Interviewer: The target is a DUF6301 family protein from Cellulomonas dongxiuzhuiae, possibly a single domain of it.

Target sequence: MNEEKDAVAQAAAAQEVAVLLEALGQVAWPADREVVLRLAEGLGWRVTRASSAGLRFVTSLAVDDPRARALLGDESAGTSKLESLTVNVSDRDEADAAAVHAAFESVCASVADVLGPEVRRDAWEYPRRAWDFASGGRIVLQDLHDVVILKLLSRDMADLERDEVRLGIDPNRVPGTGHDDLENALRQMRRCGRSEGRGQ

Starting antibody Fv, with heavy (HC) and light (LC) chains each numbered sequentially: VH: QVQLVQSGAEVKKPGASVKVSCKASGYTITDYRIGWFRQAPGQGLEWIGDILLKFGNTNYNEIFKGKATMTADTSTNTAYMELSSLRSEDTAVYYCSRTYGDGSFKYWGQGTLVTVSS VL: DIQMTQRPDSLSASVGDRVTMSCKSSQSLFSYSGTQYYLTWYQQKPGQPPKLLIYWADMQQSGVPDRFSGSGSGTDFTFTISSLQPEDIATYYCQNGYKYPWTFGQGTKVEIK

In silico complex, binder last:
């Protein structure tokens, strides 16, 4: 392909990121399936799968794998609350991790232009940046070495991550190492009455 | 195009060692985690360990600590796994594979049959 | 270690049938930091390495036919072939990608009647 396609296709454009963040910043918590569907409609996204566990989309972003996924919790009650929305915000490059990292830094700059400086930066194996909305929801940008993802965490999920930080548990730890630690921390917090952590 | 090509089949006696190679092409092996697996005849898959050279991270399944050693040669873009003190139950096909970093493995070598017999 | 139990051990079905199999983990595969279920499904044909079909419990890998799908949450996961084809004869494995050691189910062998 020509240089013009490559230049356009590496990271979501700054304007696309700004439009996405404006829409995500308007979400009130708790959010349900209908809120996610209205959000996707306003962004011009197409639903490709729907289940009790979540929604999958093709996004309008100009990237070569324009998928998004909403994870919905607690399906047994017939309504589901949004836990997270994950959006691919770069081209997928399974051969050039440095190019993906450059795309990550580019999208980080686009997010910072809208939301200001990140509230958290982690440079562990999978670099990660976080920003908070006034609503308590959180934007997480992460370099997965083959693609950059942008996650919207619900207020409840962001609060769990904030609680992990307060307890000295690294939220950017190796996948699968933190679940037991978080459950232990939540038991500890229930014994101590942890309501003070919910005002963020 | 990402490919993993392994060394050929080996026949070994009990007590010997074997070193299996996994040559990567289409990417730089230091940038991605490579895992090693084995599969005994008619059995399921067993994870041996993985390595990410960029950060110096190695992880071994406890049952292979002291028995398996993972290394790499960045100048040849090749990963290695050496298994020592071979026993007949080490007879298996050995695989290298590349993770996306989420514990899933998309790219696999073709497998290396190691037969341990007296 | 997280134990992965698949059911059934084997099954036989006709071309065009809907095929389902289950995978149960001994503990939840949900990562709060990743906000995903780290459950992977593989297909393996005789003499070949495993082929990744489904990641994060329900995400289809690029290039995988639409008839393959995954679902489930917590500890209970299901893999479905909506319309079995002759080339789908294989053993299917689920894998824990939540925490070390990475562990696999014993497999479900799928055959054509």
């Amino acid at each position: 392909m020509n240089e013009e396609k490559d230049a356009v296709a590496q990271a979501a454009a700054a304007q696309e990121v700004a439009v996405l963040l404006e829409a995500l910043g308007q979400v009130a918590w708790p959010a349900d399936r209908e809120v996610v569907l209205r959000l996707a409609e306003g962004l011009g996204w197409r639903v490709t799968r729907a289940s009790s566990a979540g929604l999958r989309f093709v996004t309008s972003l100009a990237v070569d794998d324009p998928r998004a996924r909403a994870l919905l919790g607690d399906e047994s009650a017939g309504t589901s609350k949004l836990e997270s929305l994950t959006v691919n915000v770069s081209d997928r490059d399974e051969a050039d991790a440095a190019a993906v990292h450059a795309a990550f830094e580019s999208v980080c700059a686009s997010v910072a232009d809208v939301l200001g400086p990140e509230v958290r930066r982690d440079a562990w194996e999978y670099p990660r940046r976080a920003w908070d909305f006034a609503s308590g929801g959180r934007i997480v940008l992460q370099d997965l070495h083959d693609v950059v993802i942008l996650k919207l965490l619900s207020r409840d999920m962001a609060d769990l991550e904030r609680d992990e930080v307060r307890l000295g548990i690294d939220p950017n730890r190796v996948p699968g190492t933190g679940h037991d630690d978080l459950e232990n921390a939540l038991r500890q917090m229930r014994r101590c009455g942890r309501s003070e952590g919910r005002g963020q | 195009q990402v490919q993993l090509v392994q060394s050929g089949a080996e026949v070994k006696k009990p007590g010997a060692s074997v070193k299996v190679s996994c040559k990567a092409s289409g990417y730089t092996i230091t940038d991605y985690r490579i895992g090693w697996f084995r599969q005994a005849p008619g059995q399921g898959l067993e994870w041996i360990g993985d390595i990410l050279l960029k950060f110096g991270n190695t992880n071994y399944n406890e049952i292979f600590k002291g028995k398996a050693t993972m290394t790499a040669d960045t100048s040849t873009n090749t990963a290695y796994m050496e298994l020592s003190s071979l026993r007949s139950e080490d007879t298996a096909v050995y695989y290298c594979s590349r993770t996306y970093g989420d514990g899933s493995f998309k790219y696999w070598g073709q497998g290396t049959l190691v037969t341990v017999s007296s | 270690d997280i134990q992965m139990t698949q059911r059934p051990d084997s099954l036989s079905a006709s071309v065009g049938d809907r095929v389902t199999m289950s995978c149960k983990s001994s503990q939840s595969l949900f990562s709060y930091s990743g906000t995903q279920y780290y459950l992977t499904w593989y297909q393996q044909k005789p003499g070949q390495p495993p082929k990744l079909l489904i990641y994060w419990a329900d995400m289809q890998q690029s290039g995988v036919p639409d008839r393959f799908s995954g679902s489930g949450s917590g500890t209970d996961f299901t893999f479905t072939i909506s319309s079995l084809q002759p080339e789908d004869i294989a053993t299917y494995y689920c894998q824990n990608g939540y925490k070390y050691p990475w562990t696999f189910g014993q497999g479900t062998k799928v055959e054509i009647k």

Designer: All structures and effects on binding here are a prediction model's informed guesses, not measurements.

Interviewer: What does LC Thr35Val do in CDR-L1?

Designer: Predicted affinity rises. Threonine hydrogen-bonds to and packs against target Ser84. Valine, similar in shape but nonpolar, still touches Ser84, bonds to it through its backbone, and adds packing on Glu83, Leu153 and Met157. That partly greasy patch probably suits a methyl better than a hydroxyl. This variant becomes the template.

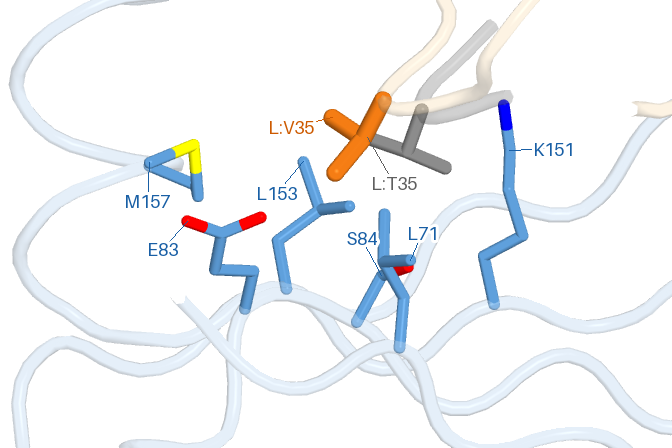
LC Thr35Val among target Glu83, Ser84, Leu153 and Met157, with the old side chain gray, the new one orange and target residues blue. These views use one predicted model apiece and draw its polar contacts as dashes; some don't hold up in repeat predictions, and the text doesn't count them.

Interviewer: And HC Tyr27Lys, in CDR-H1?

Designer: The model makes it less likely to bind. Tyrosine rests on target Ala95, whereas lysine forms a salt bridge with Asp96. HC Val2 and Asp31 also lose their packing on Ala95 and Ala97, so the charge pair apparently fails to repay the lost fit. Tyrosine stays.

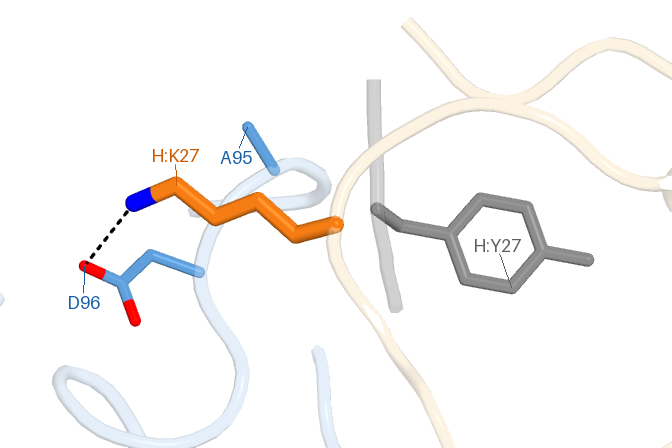
HC Tyr27Lys beside target Ala95 and Asp96.

Interviewer: What about LC Asp58Tyr, in CDR-L2?

Designer: Predicted affinity falls. The backbone hydrogen bond to target Arg56 survives, but the salt bridge with Arg69 gives way to packing on Ala53, Arg69 and Leu71. A negative charge seems more useful than a ring among these arginines, and the template keeps it.

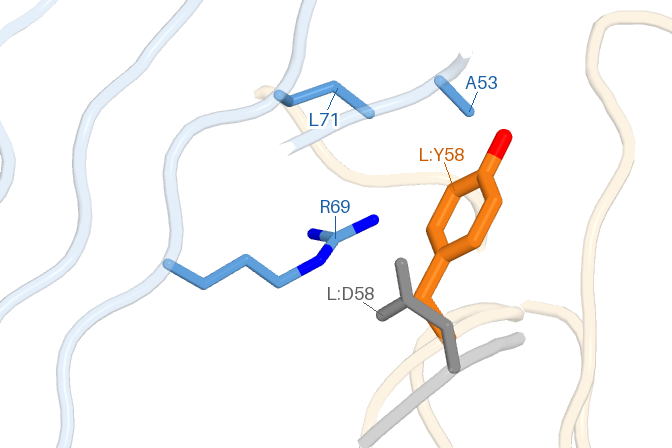
LC Asp58Tyr with target Ala53, Arg69 and Leu71.

Interviewer: How does LC Tyr32Glu fare in CDR-L1?

Designer: Predicted affinity is about the same. Tyrosine lies against target Met157, Leu160 and Leu182, while glutamate keeps only Leu160 and approaches the like charge of Glu183. That looks costly, but new CDR-H3 contacts with Leu144 and His145 may compensate. The swap is not kept.

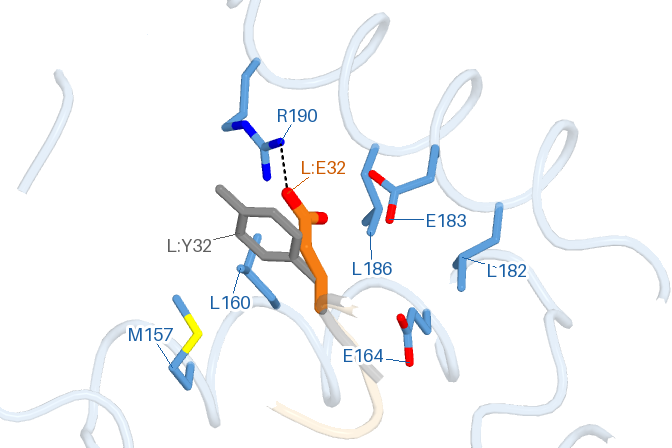
LC Tyr32Glu near target Met157, Leu160, Leu182 and Glu183.

Interviewer: And LC Gln36Lys, in the same loop?

Designer: It is far less likely to bind, by the model. Glutamine hydrogen-bonds to target Arg69 and Thr86; with lysine, the complex has no reliable placement. Plausibly, a positive group that cannot accept hydrogen bonds is unwelcome beside Arg69. Glutamine remains.

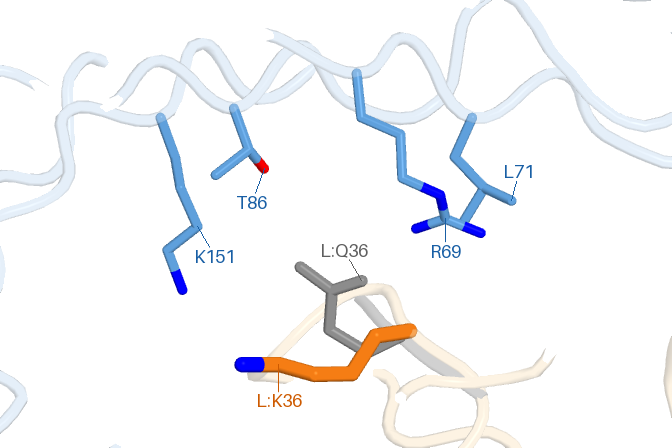
LC Gln36Lys with target Arg69, Thr86 and Lys151.

Interviewer: What comes of HC Tyr32Ile/Leu52Arg with LC Ser33Trp?

Designer: Predicted affinity decreases. In CDR-H1, isoleucine gives up tyrosine's contacts with target Ala97 and His145 and just grazes Glu125. In CDR-H2, arginine leaves leucine's place on Glu125 and brushes Asn172. In CDR-L1, tryptophan trades serine's contact with Pro171 for Trp124, Glu164, Arg173 and His179. The antibody shifts on the target, and no single swap can be blamed. None is retained.

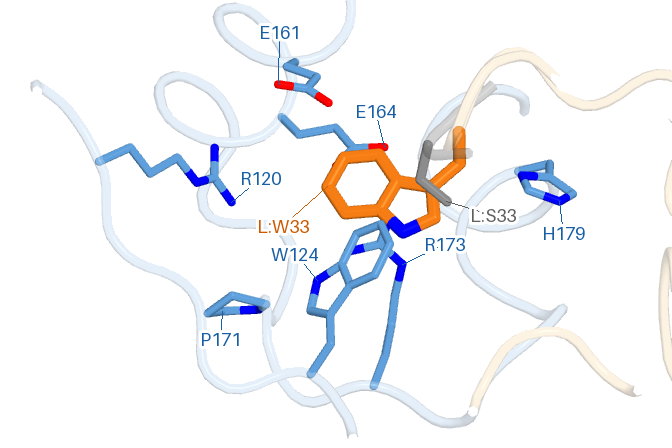
LC Ser33Trp among target Trp124, Glu164, Pro171, Arg173 and His179.

Interviewer: What happens with LC Lys99Tyr, in CDR-L3?

Designer: Predicted affinity is higher. Lysine hardly reaches target Gly176, whereas tyrosine packs against it, and a flat ring may sit well on glycine's exposed backbone. HC Gly101 also gains a backbone hydrogen bond with Leu144, though CDR-H1 loses some contacts. The template now carries LC Val35 and Tyr99.

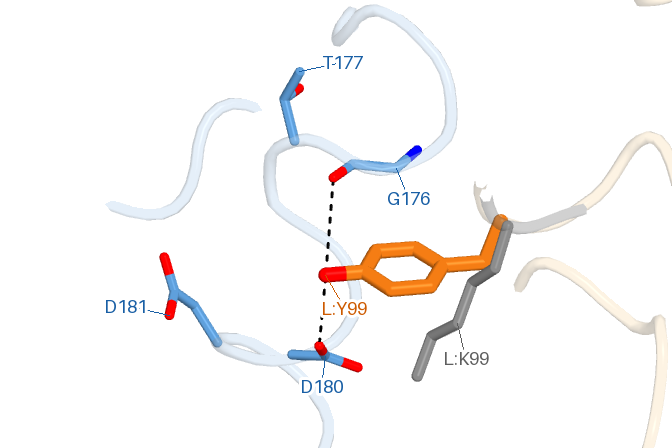
LC Lys99Tyr near target Gly176, Thr177 and Asp180.

Interviewer: And HC Tyr107Arg, in CDR-H3?

Designer: Predicted affinity hardly moves. Tyrosine packs on and hydrogen-bonds to target Glu94, and arginine forms a salt bridge with it instead. Either seems an adequate partner for that acid. The template is unchanged.

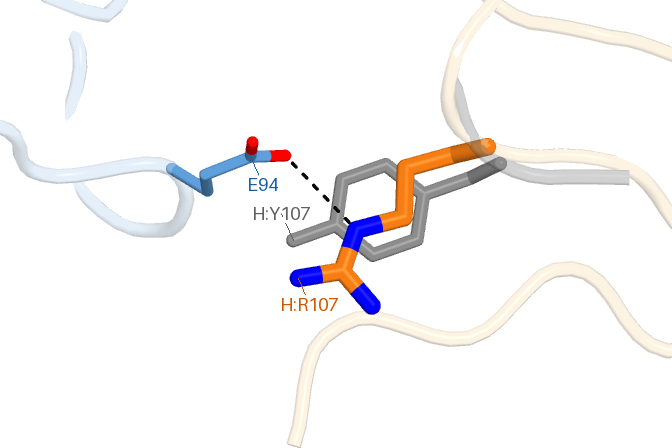
HC Tyr107Arg beside target Glu94.

Interviewer: How about HC Phe55Leu with LC Phe30Lys/Gln60Ile?

Designer: Predicted affinity is lower. In CDR-H2, leucine packs on target Trp124 and Glu125, where phenylalanine only skims Glu125. In CDR-L2, isoleucine preserves the backbone bond to Arg67. In CDR-L1, lysine exchanges phenylalanine's packing on Leu71 for a salt bridge with Glu83. Losing that nonpolar contact may be the cost, but the swaps are not separated here. All are dropped.

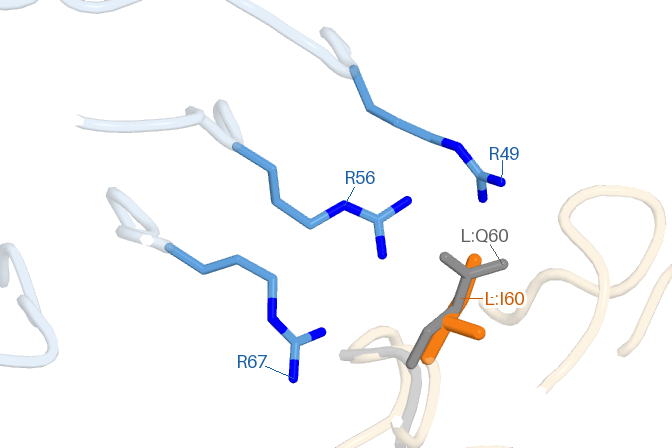
LC Gln60Ile with target Arg49, Arg56 and Arg67.

Interviewer: What does HC Gly101Ala with LC Gln60Leu/Tyr100Arg give?

Designer: The model finds it about as likely to bind. In CDR-H3, alanine loses glycine's backbone bond with target Leu144 and lightly touches Tyr126. LC Leu60 still bonds to Arg67 through its backbone. In CDR-L3, arginine packs on Pro175, where tyrosine meets Gly176. Gains and losses may cancel, and the template stands.

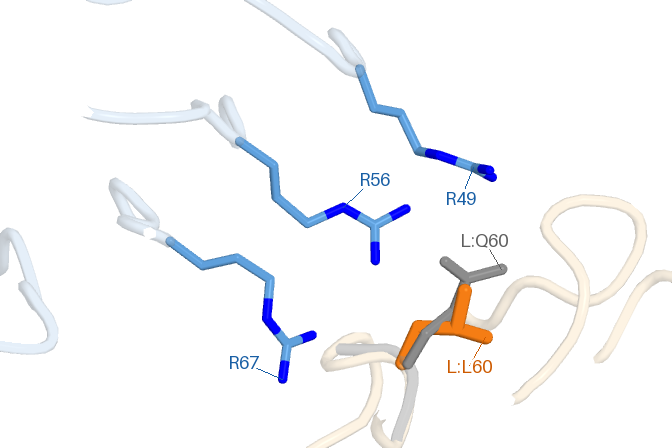
LC Gln60Leu with target Arg49, Arg56 and Arg67.

Interviewer: And HC Lys54Arg, in CDR-H2?

Designer: Predicted affinity falls. Neither side chain makes lasting contact with the target. Some hydrogen bonds rearrange elsewhere, with HC Gly101 switching from target Leu144 to Tyr126, but the contacts offer no clear explanation. Lysine stays.

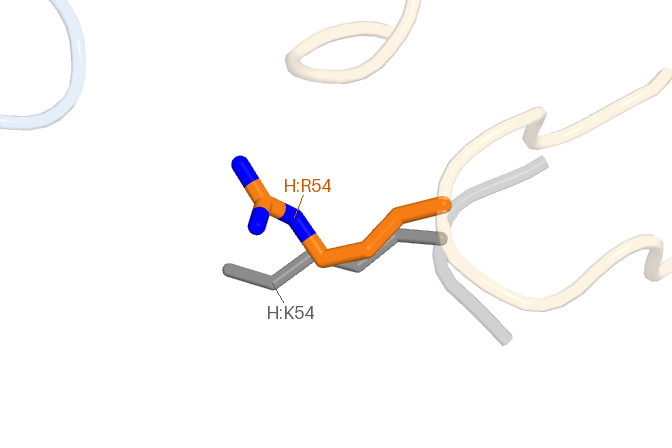
HC Lys54Arg, with no target residue near enough to draw.

Interviewer: What about HC Tyr107Leu with LC Asp58Lys/Tyr98His?

Designer: Predicted affinity decreases sharply. The model cannot settle on an arrangement, so only the old contacts are known: HC Tyr107 with target Glu94, LC Asp58 with Arg56 and Arg69, and LC Tyr98, in CDR-L3, with His179. Putting a positive charge beside Arg69 is a likely culprit, though the other swaps could contribute. The variant is set aside.

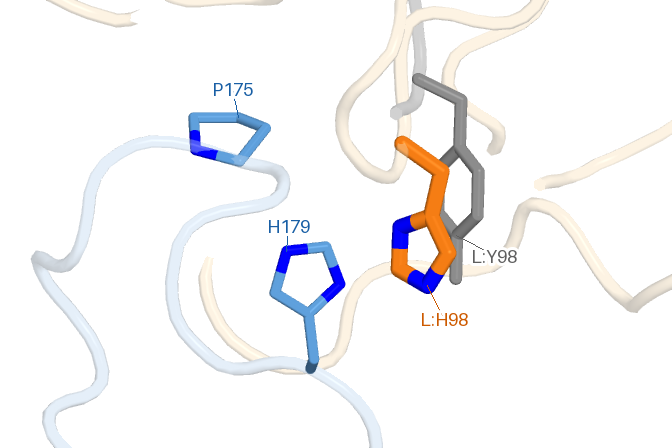
LC Tyr98His near target Pro175 and His179.

Interviewer: And HC Gly101Ala with LC Tyr98Leu/Tyr100Arg?

Designer: Predicted affinity increases. HC Ala101 leaves target Leu144 to pack on Tyr126 and bond to it through its backbone. LC Leu98 gives up tyrosine's packing on His179 and makes a backbone-to-backbone bond with Gly176. LC Arg100 keeps contact with Gly176 and hydrogen-bonds to the backbone of Pro175.

The same alanine and arginine bring no predicted gain alongside LC Gln60Leu, so context seems to matter. Perhaps the smaller LC Leu98 lets CDR-L3 settle against this target loop, but no variant isolates it. All three swaps enter the template.

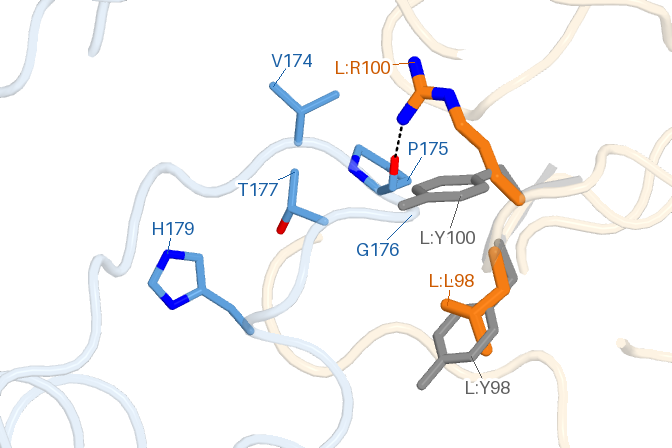
LC Tyr98Leu/Tyr100Arg along target Pro175, Gly176 and His179.

Interviewer: What does LC Phe30Gly do in CDR-L1?

Designer: Predicted affinity is much lower. Phenylalanine packs on target Leu71 and Met157, while glycine holds no stable contact. LC Val35 also loses Glu83 and Met157, and LC Trp56 loses Thr86, suggesting that the ring supports the surrounding interface. Phenylalanine stays.

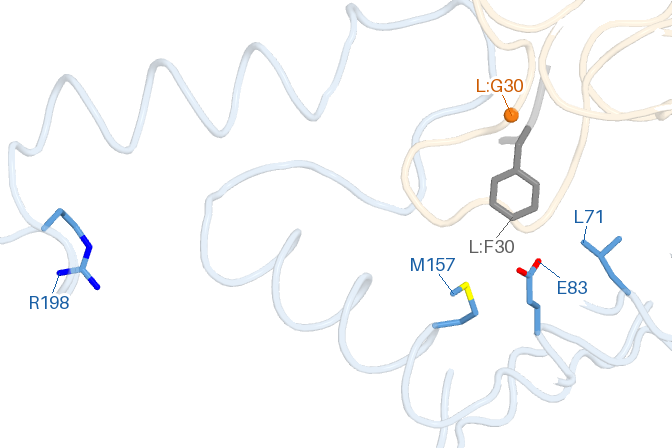
LC Phe30Gly near target Leu71, Glu83 and Met157.

Interviewer: Which design comes out best overall?

Designer: The one with HC Gly101Ala and LC Thr35Val/Tyr98Leu/Lys99Tyr/Tyr100Arg. Its predicted affinity is far higher than the starting antibody's, and its interface is modelled with confidence.

Final sequence: VH: QVQLVQSGAEVKKPGASVKVSCKASGYTITDYRIGWFRQAPGQGLEWIGDILLKFGNTNYNEIFKGKATMTADTSTNTAYMELSSLRSEDTAVYYCSRTYADGSFKYWGQGTLVTVSS VL: DIQMTQRPDSLSASVGDRVTMSCKSSQSLFSYSGVQYYLTWYQQKPGQPPKLLIYWADMQQSGVPDRFSGSGSGTDFTFTISSLQPEDIATYYCQNGLYRPWTFGQGTKVEIK

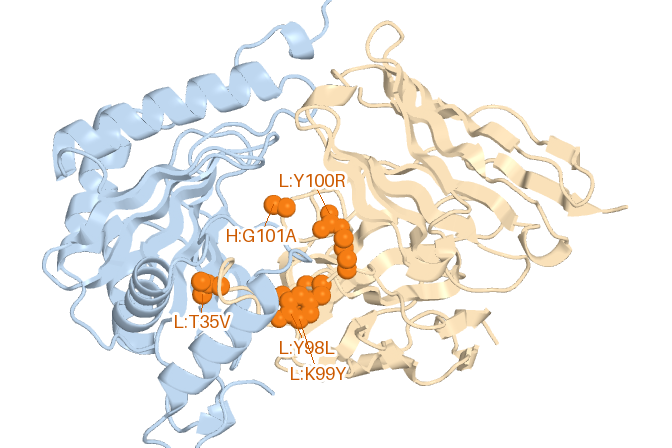
The whole final complex, with the target pale blue, the binder pale orange and side chains that differ from the start as orange spheres.

Interviewer: So what does this target want from a binder?

Designer: The predictions favor nonpolar side chains against target Leu71, Leu153 and Met157, supplied by LC Phe30 and Val35. Beside target Arg69, they favor an acid at LC 58 and a neutral hydrogen-bonding group at LC 36. Along target Pro175 to Asp180, they favor a ring at LC 99, plus backbone hydrogen bonds from LC Leu98 and Arg100, which arrive together with HC Ala101 against Tyr126.

On the heavy chain, Tyr27 suits target Ala95, and Arg33 pairs with Glu125. Target Glu94 is held by HC Arg98, Tyr100, Lys106 and position 107, where tyrosine and arginine do about equally well. The predictions argue against lysine near target Arg69, stripping the ring from LC 30, and trading established packing for a lone salt bridge.